Nanobody variants against hydroxyacylglutathione hydrolase

Target, hydroxyacylglutathione hydrolase from Pseudomonadota: MLSYNHSNFTVHQLPVLKDNYIYLIEAHASSALIVIDPAEAVSVRRACRELGKPLTHIFNTHHHWDHTDGNQSLKKDFGAVVIGAAHDAERIPGINLKVSEASPPLVDGLNIRVLDVAGHTRGHIAYLLDDALFCGDTLFGAGCGRLFEGTPAQMWQSLQKIAQLDGNTRIYCAHEYTLANLAFAVMVDPENSTLKERLARDSEKRQQDIPTIPSTIEIEKATNPFLRPLDAAFLSAYAAGKAVKPEALAVFTHIRQQKDHF

Starting nanobody, numbered sequentially like the target: QVQLVESGGGMVQPGGSLRLSCAASGFTFSDYIMSWVRRAPGKGPEWVSVISPRRGFTSYADSVEGRFTISRDNAKNTLYLQMNSLKPEDTALYYCARLPGGIGGGFRSYWGQGTQVTVSS

Predicted complex (target, then binder):
Amino acid sequence: MLSYNHSNFTVHQLPVLKDNYIYLIEAHASSALIVIDPAEAVSVRRACRELGKPLTHIFNTHHHWDHTDGNQSLKKDFGAVVIGAAHDAERIPGINLKVSEASPPLVDGLNIRVLDVAGHTRGHIAYLLDDALFCGDTLFGAGCGRLFEGTPAQMWQSLQKIAQLDGNTRIYCAHEYTLANLAFAVMVDPENSTLKERLARDSEKRQQDIPTIPSTIEIEKATNPFLRPLDAAFLSAYAAGKAVKPEALAVFTHIRQQKDHF
Amino acid sequence: QVQLVESGGGMVQPGGSLRLSCAASGFTFSDYIMSWVRRAPGKGPEWVSVISPRRGFTSYADSVEGRFTISRDNAKNTLYLQMNSLKPEDTALYYCARLPGGIGGGFRSYWGQGTQVTVSS
């Protein structure tokens, strides 16, 4: 379990399953302990025991089983409040509170915003706490989620929303996909020296069993091929080289299609 | 257990060629992105080349493009690096690496013990 300090909370990172991350948010100014996307209950219970604190809240970004399978057991064990998107509520096991951008969750000692980030699923949301974004399967290190329920336009809109956040915002995504995503990224953005440096350093991290997550908005904008269409020079060069319309959505869509076949 | 065993390194004069091999075992080789990484004396790791699991997509560092060719034989669980027009700056310990994520999943990058390539007169 690795821990990351923020001004008002500590994030604890739990590697589970094949490649999932569960996050625990430990408030500094209250007794709040939030789990994000509990893929399983056992690791969360162990982490709560190690912290000496009971779980108080369960936050789900979306309904997929590897983000929600711990919900019912943890709710039973701790009486934790289960929170999820209002427009995804019927698919969130054990949901107690429905939240939205207009009606974010209220948790003592924490400032929480909700972002609607449809694309991977129709009901996908992200939680923003100060300089920490918990974005589930919408944005990954050097990647983005596959479009199971959304359209390219919806995902592109969601990614633009995330990209407008402060560059120092830490990205806590749900999977350790960064190296696989960077392997694809160097194929589609071969002149990007920052990207090649990222691949080398993240390779060393993974050799040493050091997580590549959290990343930052700044590094994702500079290296993530699904955010590179925001850069006019990249957009023009990619569009010309692939005979695609020189429009950000068209380039994004083409990159998503290329990744799906990679 | 995952095993990656590199071979084919050695001493060669500038302009020469070498072919590196990496024998893989303990996992479904065709499910994983594979890579060559090198570490020159006194330097950190440098990505050299990467190859997709099954579709033959490849990419190279600028310093080796046009001179090196990555390939794989999924039937023999073997990764290759053909190195032509070798330069003194190619002198390094070369590692075969299995990248985590993608189809095969997992958290860890696995590297072999490396094979030494030395390019000098």
């Amino acid at each position: 379990m690795l821990s990351y300090n923020h001004s008002n909370f500590t994030v604890h990172q739990l590697p589970v399953l094949k490649d999932n991350y569960i996050y625990l948010i430990e408030a500094h100014a209250s007794s709040a302990l939030i789990v994000i996307d509990p893929a399983e209950a056992v690791s969360v219970r162990r982490a709560c025991r190690e912290l000496g604190k009971p779980l108080t809240h369960i936050f789900n970004t979306h309904h997929h089983w590897d983000h929600t399978d711990g919900n019912q057991s943890l709710k039973k064990d701790f009486g934790a409040v289960v929170i999820g998107a209002a427009h995804d509520a019927e698919r969130i096991p054990g949901i107690n509170l429905k939240v939205s951008e207009a009606s974010p969750p209220l948790v003592d000692g924490l400032n929480i915003r909700v972002l609607d980030v449809a694309g991977h699923t129709r009901g996908h949301i992200a939680y923003l706490l100060d300089d920490a974004l918990f974005c589930g399967d919408t944005l990954f290190g050097a990647g983005c989620g596959r479009l199971f329920e959304g359209t390219p336009a919806q995902m592109w809109q969601s990614l633009q929303k995330i990209a407008q956040l402060d560059g120092n915002t830490r990205i806590y995504c749900a999977h350790e996909y960064t190296l696989a995503n960077l392997a694809f990224a160097v194929m589609v953005d071969p002149e990007n020296s920052t990207l090649k440096e990222r691949l080398a350093r993240d390779s060393e991290k993974r050799q040493q069993d050091i997580p590549t997550i959290p990343s930052t908005i700044e590094i994702e904008k500079a290296t993530n091929p699904f955010l590179r269409p925001l850069d006019a020079a990249f957009l023009s060069a990619y569009a010309a080289g692939k005979a695609v319309k020189p429009e950000a959505l068209a380039v994004f869509t083409h990159i998503r299609q290329q990744k799906d076949h990679f | 257990q995952v095993q990656l065993v590199e071979s084919g390194g050695g001493m060669v004069q500038p302009g020469g060629s070498l072919r590196l091999s990496c024998a893989a075992s303990g996992f479904t080789f065709s499910d994983y992105i594979m890579s060559w990484v090198r570490r020159a004396p006194g330097k950190g790791p440098e990505w050299v080349s990467v190859i997709s699991p099954r579709r033959g997509f490849t990419s190279y560092a600028d310093s080796v493009e046009g001179r090196f060719t990555i390939s794989r034989d999924n039937a023999k669980n073997t990764l290759y690096l053909q190195m032509n027009s070798l330069k003194p700056e190619d002198t390094a310990l070369y590692y075969c690496a299995r990248l985590p994520g993608g189809i095969g999943g997992g958290f860890r990058s696995y590297w072999g013990q490396g094979t030494q390539v030395t390019v000098s007169s």

All structures here are predicted, and every statement about binding is inferred from them rather than measured.

Variant 1 makes the CDR3 change G104Q in the starting design, the initial reference. The backbone of G104 hydrogen-bonds to target K18. The variant is predicted to bind worse and is set aside. It has no reliable pose to inspect, but the loop may need glycine's flexibility here.

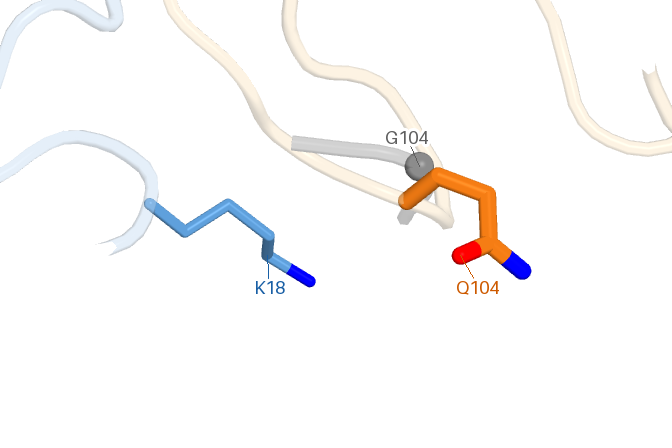
G104Q beside target K18, with the old side chain in gray, the new one in orange and the target in blue. These views use one predicted model apiece and draw its polar contacts as dashes; only those that persist from model to model count as bonds in the text.

Variant 2 combines P100W and G101H in CDR3. P100 rests against target L179, while G101 grazes target E176, Y177 and A180. Predicted binding is reduced, so the reference stays. The nanobody's placement becomes uncertain, possibly because two aromatic side chains crowd this stretch of loop.

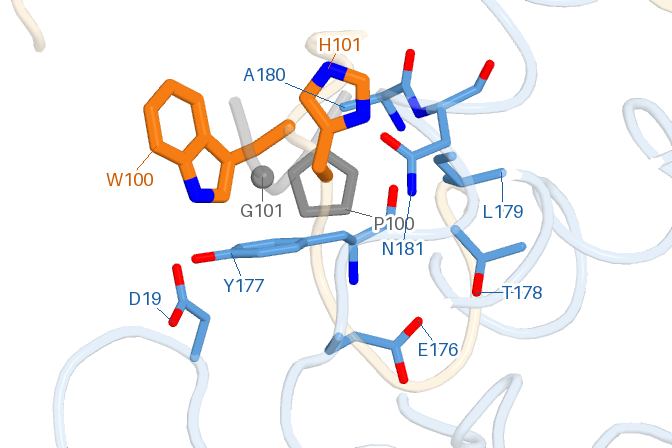
P100W and G101H laid onto the earlier pose, near target D19 and E176 through N181.

Variant 3 pairs P100G with F107S, also in CDR3. P100 contacts target L179. F107 lies against target P15, K18, D19, N20, Y21 and E176, and its backbone hydrogen-bonds to target R206. This variant is predicted to bind better and becomes the reference.

G100 now forms a backbone-to-backbone hydrogen bond with target A180. S107 keeps the E176 contact and the backbone bond, and also bonds to R206 through its hydroxyl. Binder R108 gains a hydrogen bond to the backbone of target Q207 and binder W111 meets target E204, while binder R55 loses its bond to the backbone of target H261. Smaller residues may let the loop settle into better polar contacts, though neither change is tested alone.

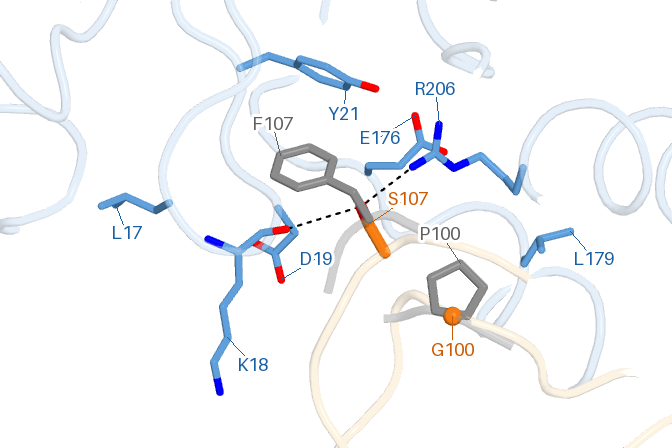
P100G and F107S with target L17, K18, D19, Y21, E176, L179 and R206.

Variant 4 changes the same positions with G100A and S107M. G100 holds the bond to target A180, and S107 engages target E176 and R206. Predicted binding is much weaker, and both changes are dropped. No dependable pose emerges. Alanine may disfavor a backbone shape open to glycine, and methionine adds bulk while removing the hydroxyl.

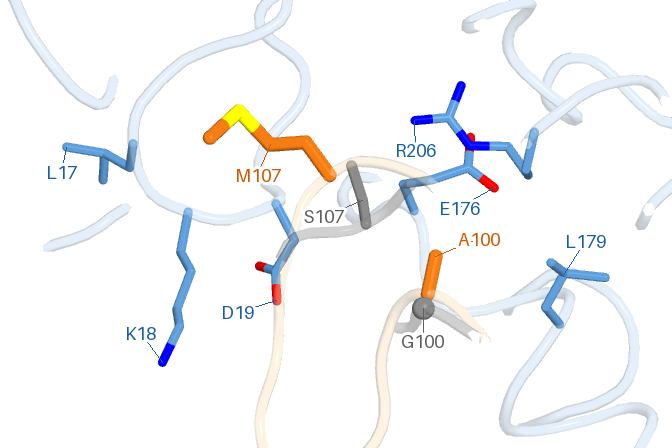
G100A and S107M near target K18, D19, E176, L179 and R206.

Variant 5 introduces F57R in CDR2 and G106D in CDR3. F57 sits against target M187 and F262, and G106 only brushes target K18. Predicted binding is improved, and both changes carry forward. R57 keeps the same neighbors, while D106 finds no consistent partner. Binder R55 regains its bond to target H261, and binder R108 loses its bond to target Q207. Arginine's long carbon stem can apparently replace the ring, but the contacts do not show which change helps.

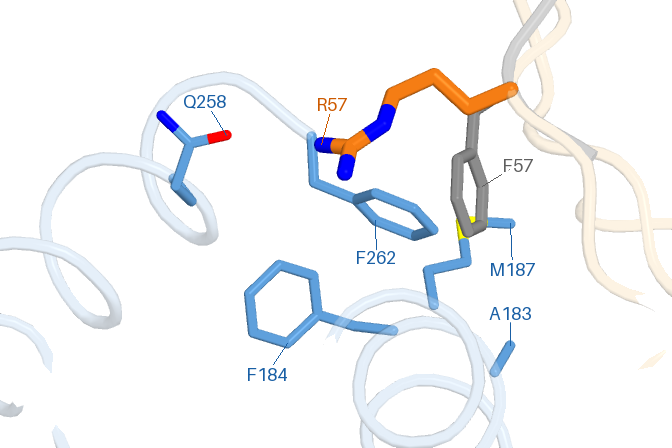
F57R among target A183, F184, M187, Q258 and F262.

Variant 6 carries V50Y, at a CDR2 valine that contacts target A183. It is expected to be a far weaker binder and is not kept. The complex cannot be modelled with confidence. A likely cause is that tyrosine does not fit a space against the target helix suited to valine.

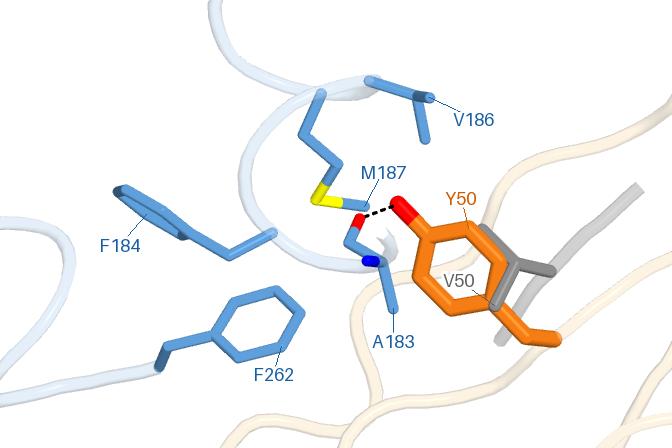
V50Y with target A183, F184, V186, M187 and F262.

Variant 7 combines R57F with L99F and S109W in CDR3. R57 contacts target M187 and F262, L99 contacts target L179, and S109 lies against target R206, their backbones hydrogen-bonded. Predicted binding is greatly reduced, and variant 5 remains the reference. There is no trustworthy pose. The larger CDR3 residues may crowd the target, and removing R57 could also contribute.

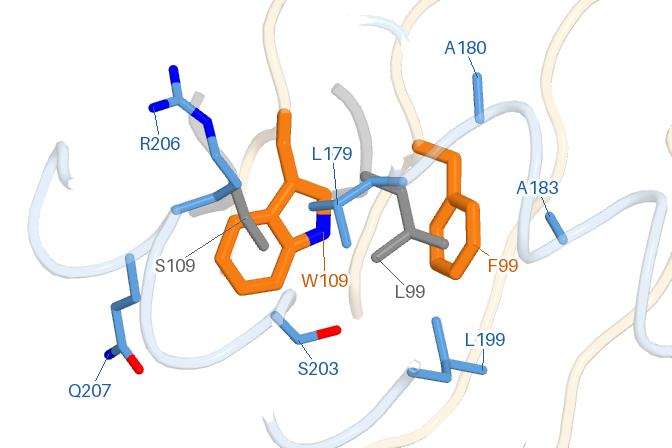
L99F and S109W near target L179, A180, A183, L199, S203, R206 and Q207.

Variant 8 makes the single change T58V in CDR2, where threonine has only a glancing contact with target M187. It is expected to be a stronger binder and takes over as the reference. Valine, with a methyl in place of the hydroxyl, touches M187 just as lightly, so the contacts do not explain the gain.

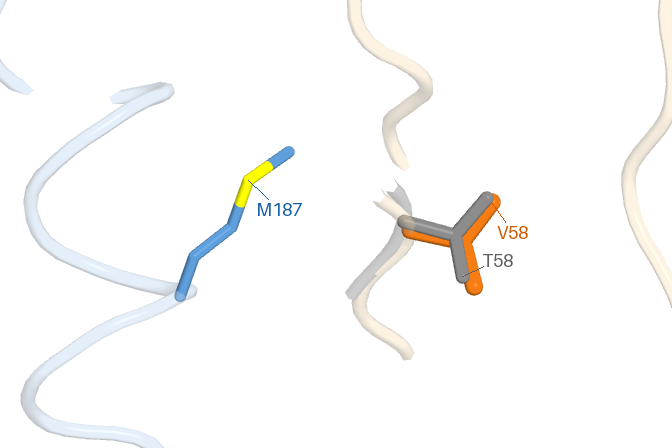
T58V beside target M187.

Variant 9 brings together S52G in CDR2 and R108E and S109H in CDR3. S52 contacts target F262, and R108 contacts target D209. S109 nestles among target S203, R206 and Q207, hydrogen-bonding to S203 and the R206 backbone. The variant is predicted to bind much worse and is discarded. With the pose uncertain, the charge reversal and the loss of either serine are all possible causes.

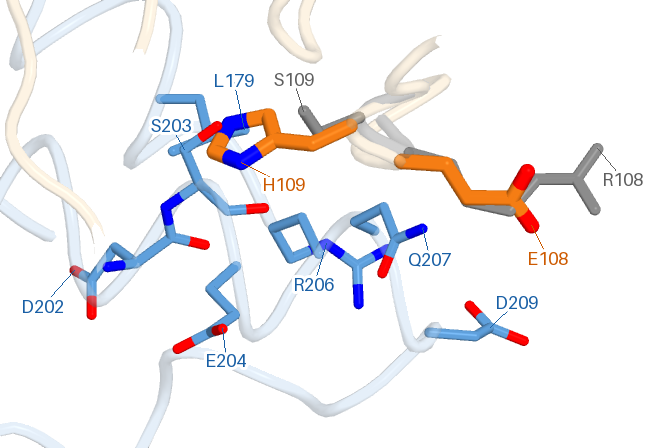
R108E and S109H laid onto the earlier pose, near target L179, S203, R206, Q207 and D209.

Variant 10 tests S109T alone, replacing the serine that bonds to target S203 and R206. Predicted binding is far weaker, so serine stays. T109 touches target L179 and R206 but makes neither hydrogen bond. Binder W47, R108 and W111 also lose contact with target A200, D209 and E204, respectively. Branching next to the backbone probably disturbs the close fit that serine allows.

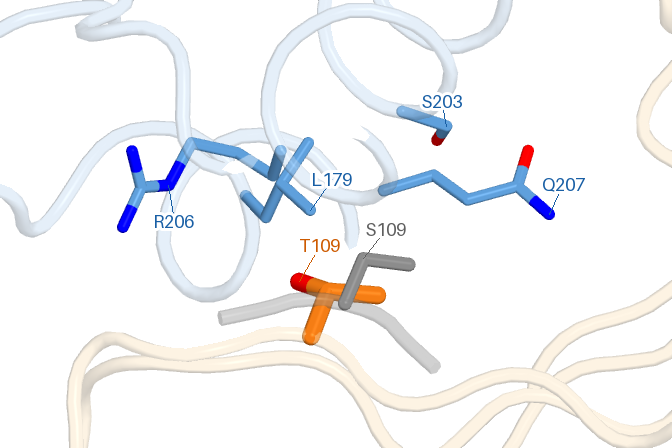
S109T with target L179, S203, R206 and Q207.

Variant 11 pairs R55S in CDR2 with S109V. R55 bonds to the backbone of target H261, and S109 to target S203 and R206. This one is predicted to bind worse, and the reference holds. S55 only skims target H261 and F262, and V109 contacts target L179 without serine's bonds. Binder W47 trades contacts with target V186 and K196 for a hydrogen bond to target S203. Binder V50 reaches target M187, and binder S59 loses its bond to the backbone of target V186. Valine branches as threonine does and may pose a similar problem, but its effect cannot be separated from that of R55S.

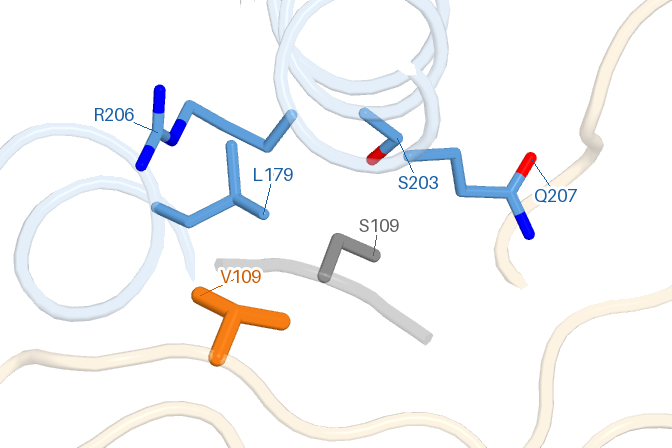
S109V with target L179, S203, R206 and Q207.

Variant 12 carries S52Y and S109Q. S52 lies against target F262, and S109 among target S203, R206 and Q207. Predicted binding is sharply reduced, and neither change is retained. No reliable contacts can be read, though either larger residue could overfill its site.

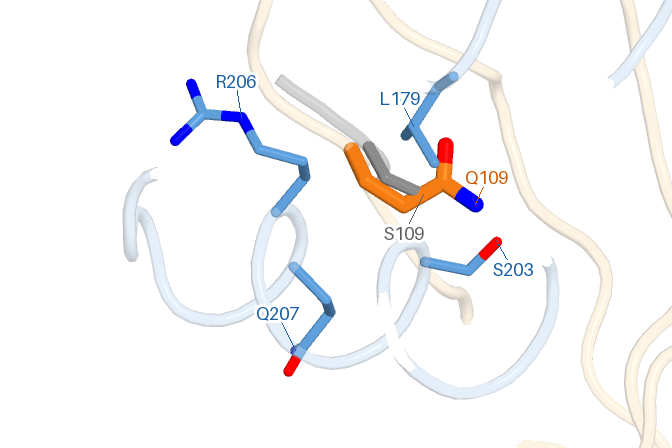
S109Q with target L179, S203, R206 and Q207.

Variant 13 replaces three serines through S52F, S59I and S107R. S52 contacts target F262, and S107 engages target E176 and R206. S59, in CDR2, touches target V186 and M187 and bonds to the V186 backbone. The result is expected to be a much weaker binder, leaving variant 8 as the reference. Its placement is unresolved. Added bulk at 52 or 107 would be consistent with variants 12 and 4, but no single change can be blamed.

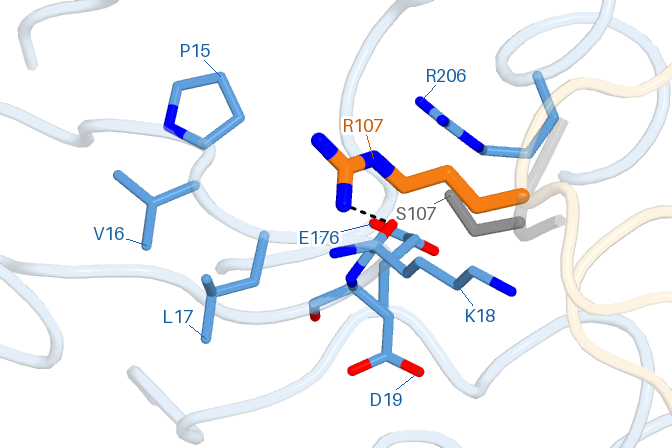
S107R near target P15 through D19, E176 and R206.

Variant 14 combines R55N, S59W and S109Y. R55 and S59 bond to the backbones of target H261 and V186, respectively, and S109 bonds to target S203 and R206. Predicted binding is stronger, making this the reference.

The pose shifts, and the new residues keep none of those bonds. N55 grazes target H261 and F262, W59 covers target V186 and M187, and Y109 lies against target L179 and R206. In the binder's framework, R39 gains a hydrogen bond to target Q207, P45 meets target S203, and W47 leaves target V186, K196 and A200 and picks up target L179. Aromatic packing in the shifted pose plausibly outweighs the lost bonds, so serine's advantage at 109 may depend on the earlier pose.

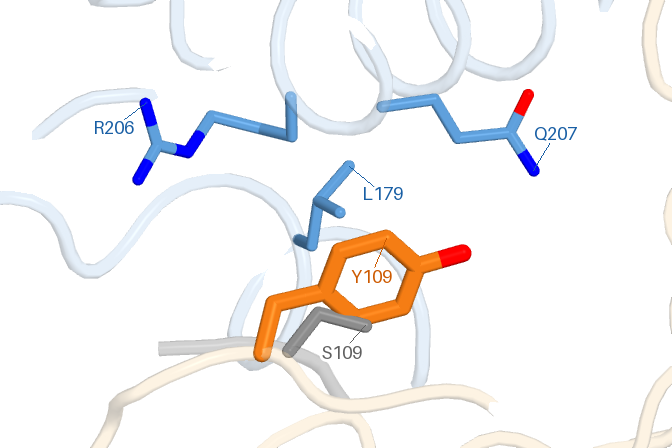
S109Y with target L179, R206 and Q207, the old binder laid onto the new pose.

Variant 15 makes W59M, at the tryptophan covering target V186 and M187. It is predicted to bind far worse, and tryptophan is kept. M59 touches the same residues, but the pose shifts and binder W47 loses target L182. The broad, rigid ring probably steadies this arrangement in a way that flexible methionine cannot.

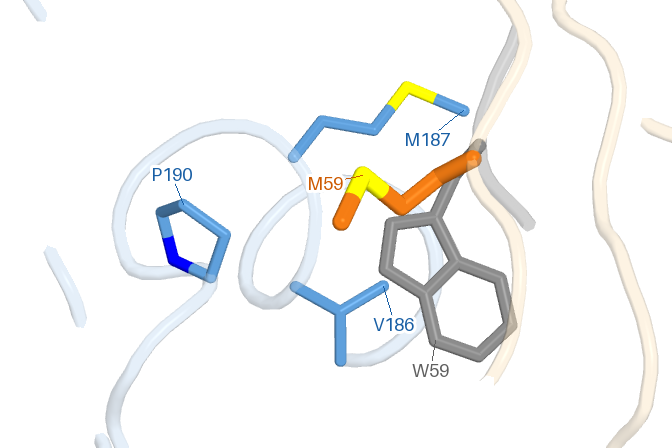
W59M with target V186, M187 and P190.

Variant 14 is the best design overall. Its interface is modelled with confidence, and it is predicted to bind far better than the start. It carries R55N, F57R, T58V, S59W, P100G, G106D, F107S and S109Y.

Final sequence: QVQLVESGGGMVQPGGSLRLSCAASGFTFSDYIMSWVRRAPGKGPEWVSVISPRNGRVWYADSVEGRFTISRDNAKNTLYLQMNSLKPEDTALYYCARLGGGIGGDSRYYWGQGTQVTVSS

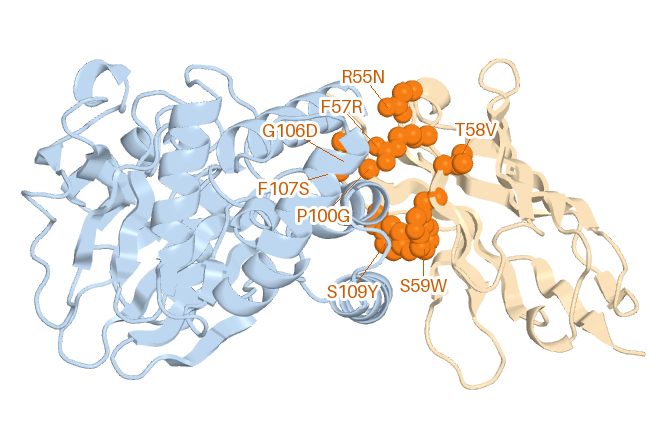
The whole final complex, with the target in pale blue, the binder in pale orange and side chains that differ from the start as orange spheres.

The predictions favor a binder that covers the target's nonpolar helical face from L179 to M187, along with nearby F262. Binder I33, W47, V50, S52, R54, R57 and W59 do this in the final model. Tryptophan at 59 is strongly preferred to methionine, and valine is preferred to tyrosine at 50 and to threonine at 58. Along the target helix from K196 to Q207, the binder's framework supplies packing through P45, W47 and W111, and salt bridges from R39 to target E204 and from D62 to target K196.

In CDR3, the predictions favor glycine at 100 together with a small polar residue at 107. Position 109 suits either a hydrogen-bonding serine or, alongside N55 and W59, a tyrosine lying against target L179 and R206. They disfavor glutamine in place of G104 and branching next to the backbone at 109. Replacing S52 or enlarging positions 100 and 107 also looks unfavorable, although that evidence comes only from combined changes.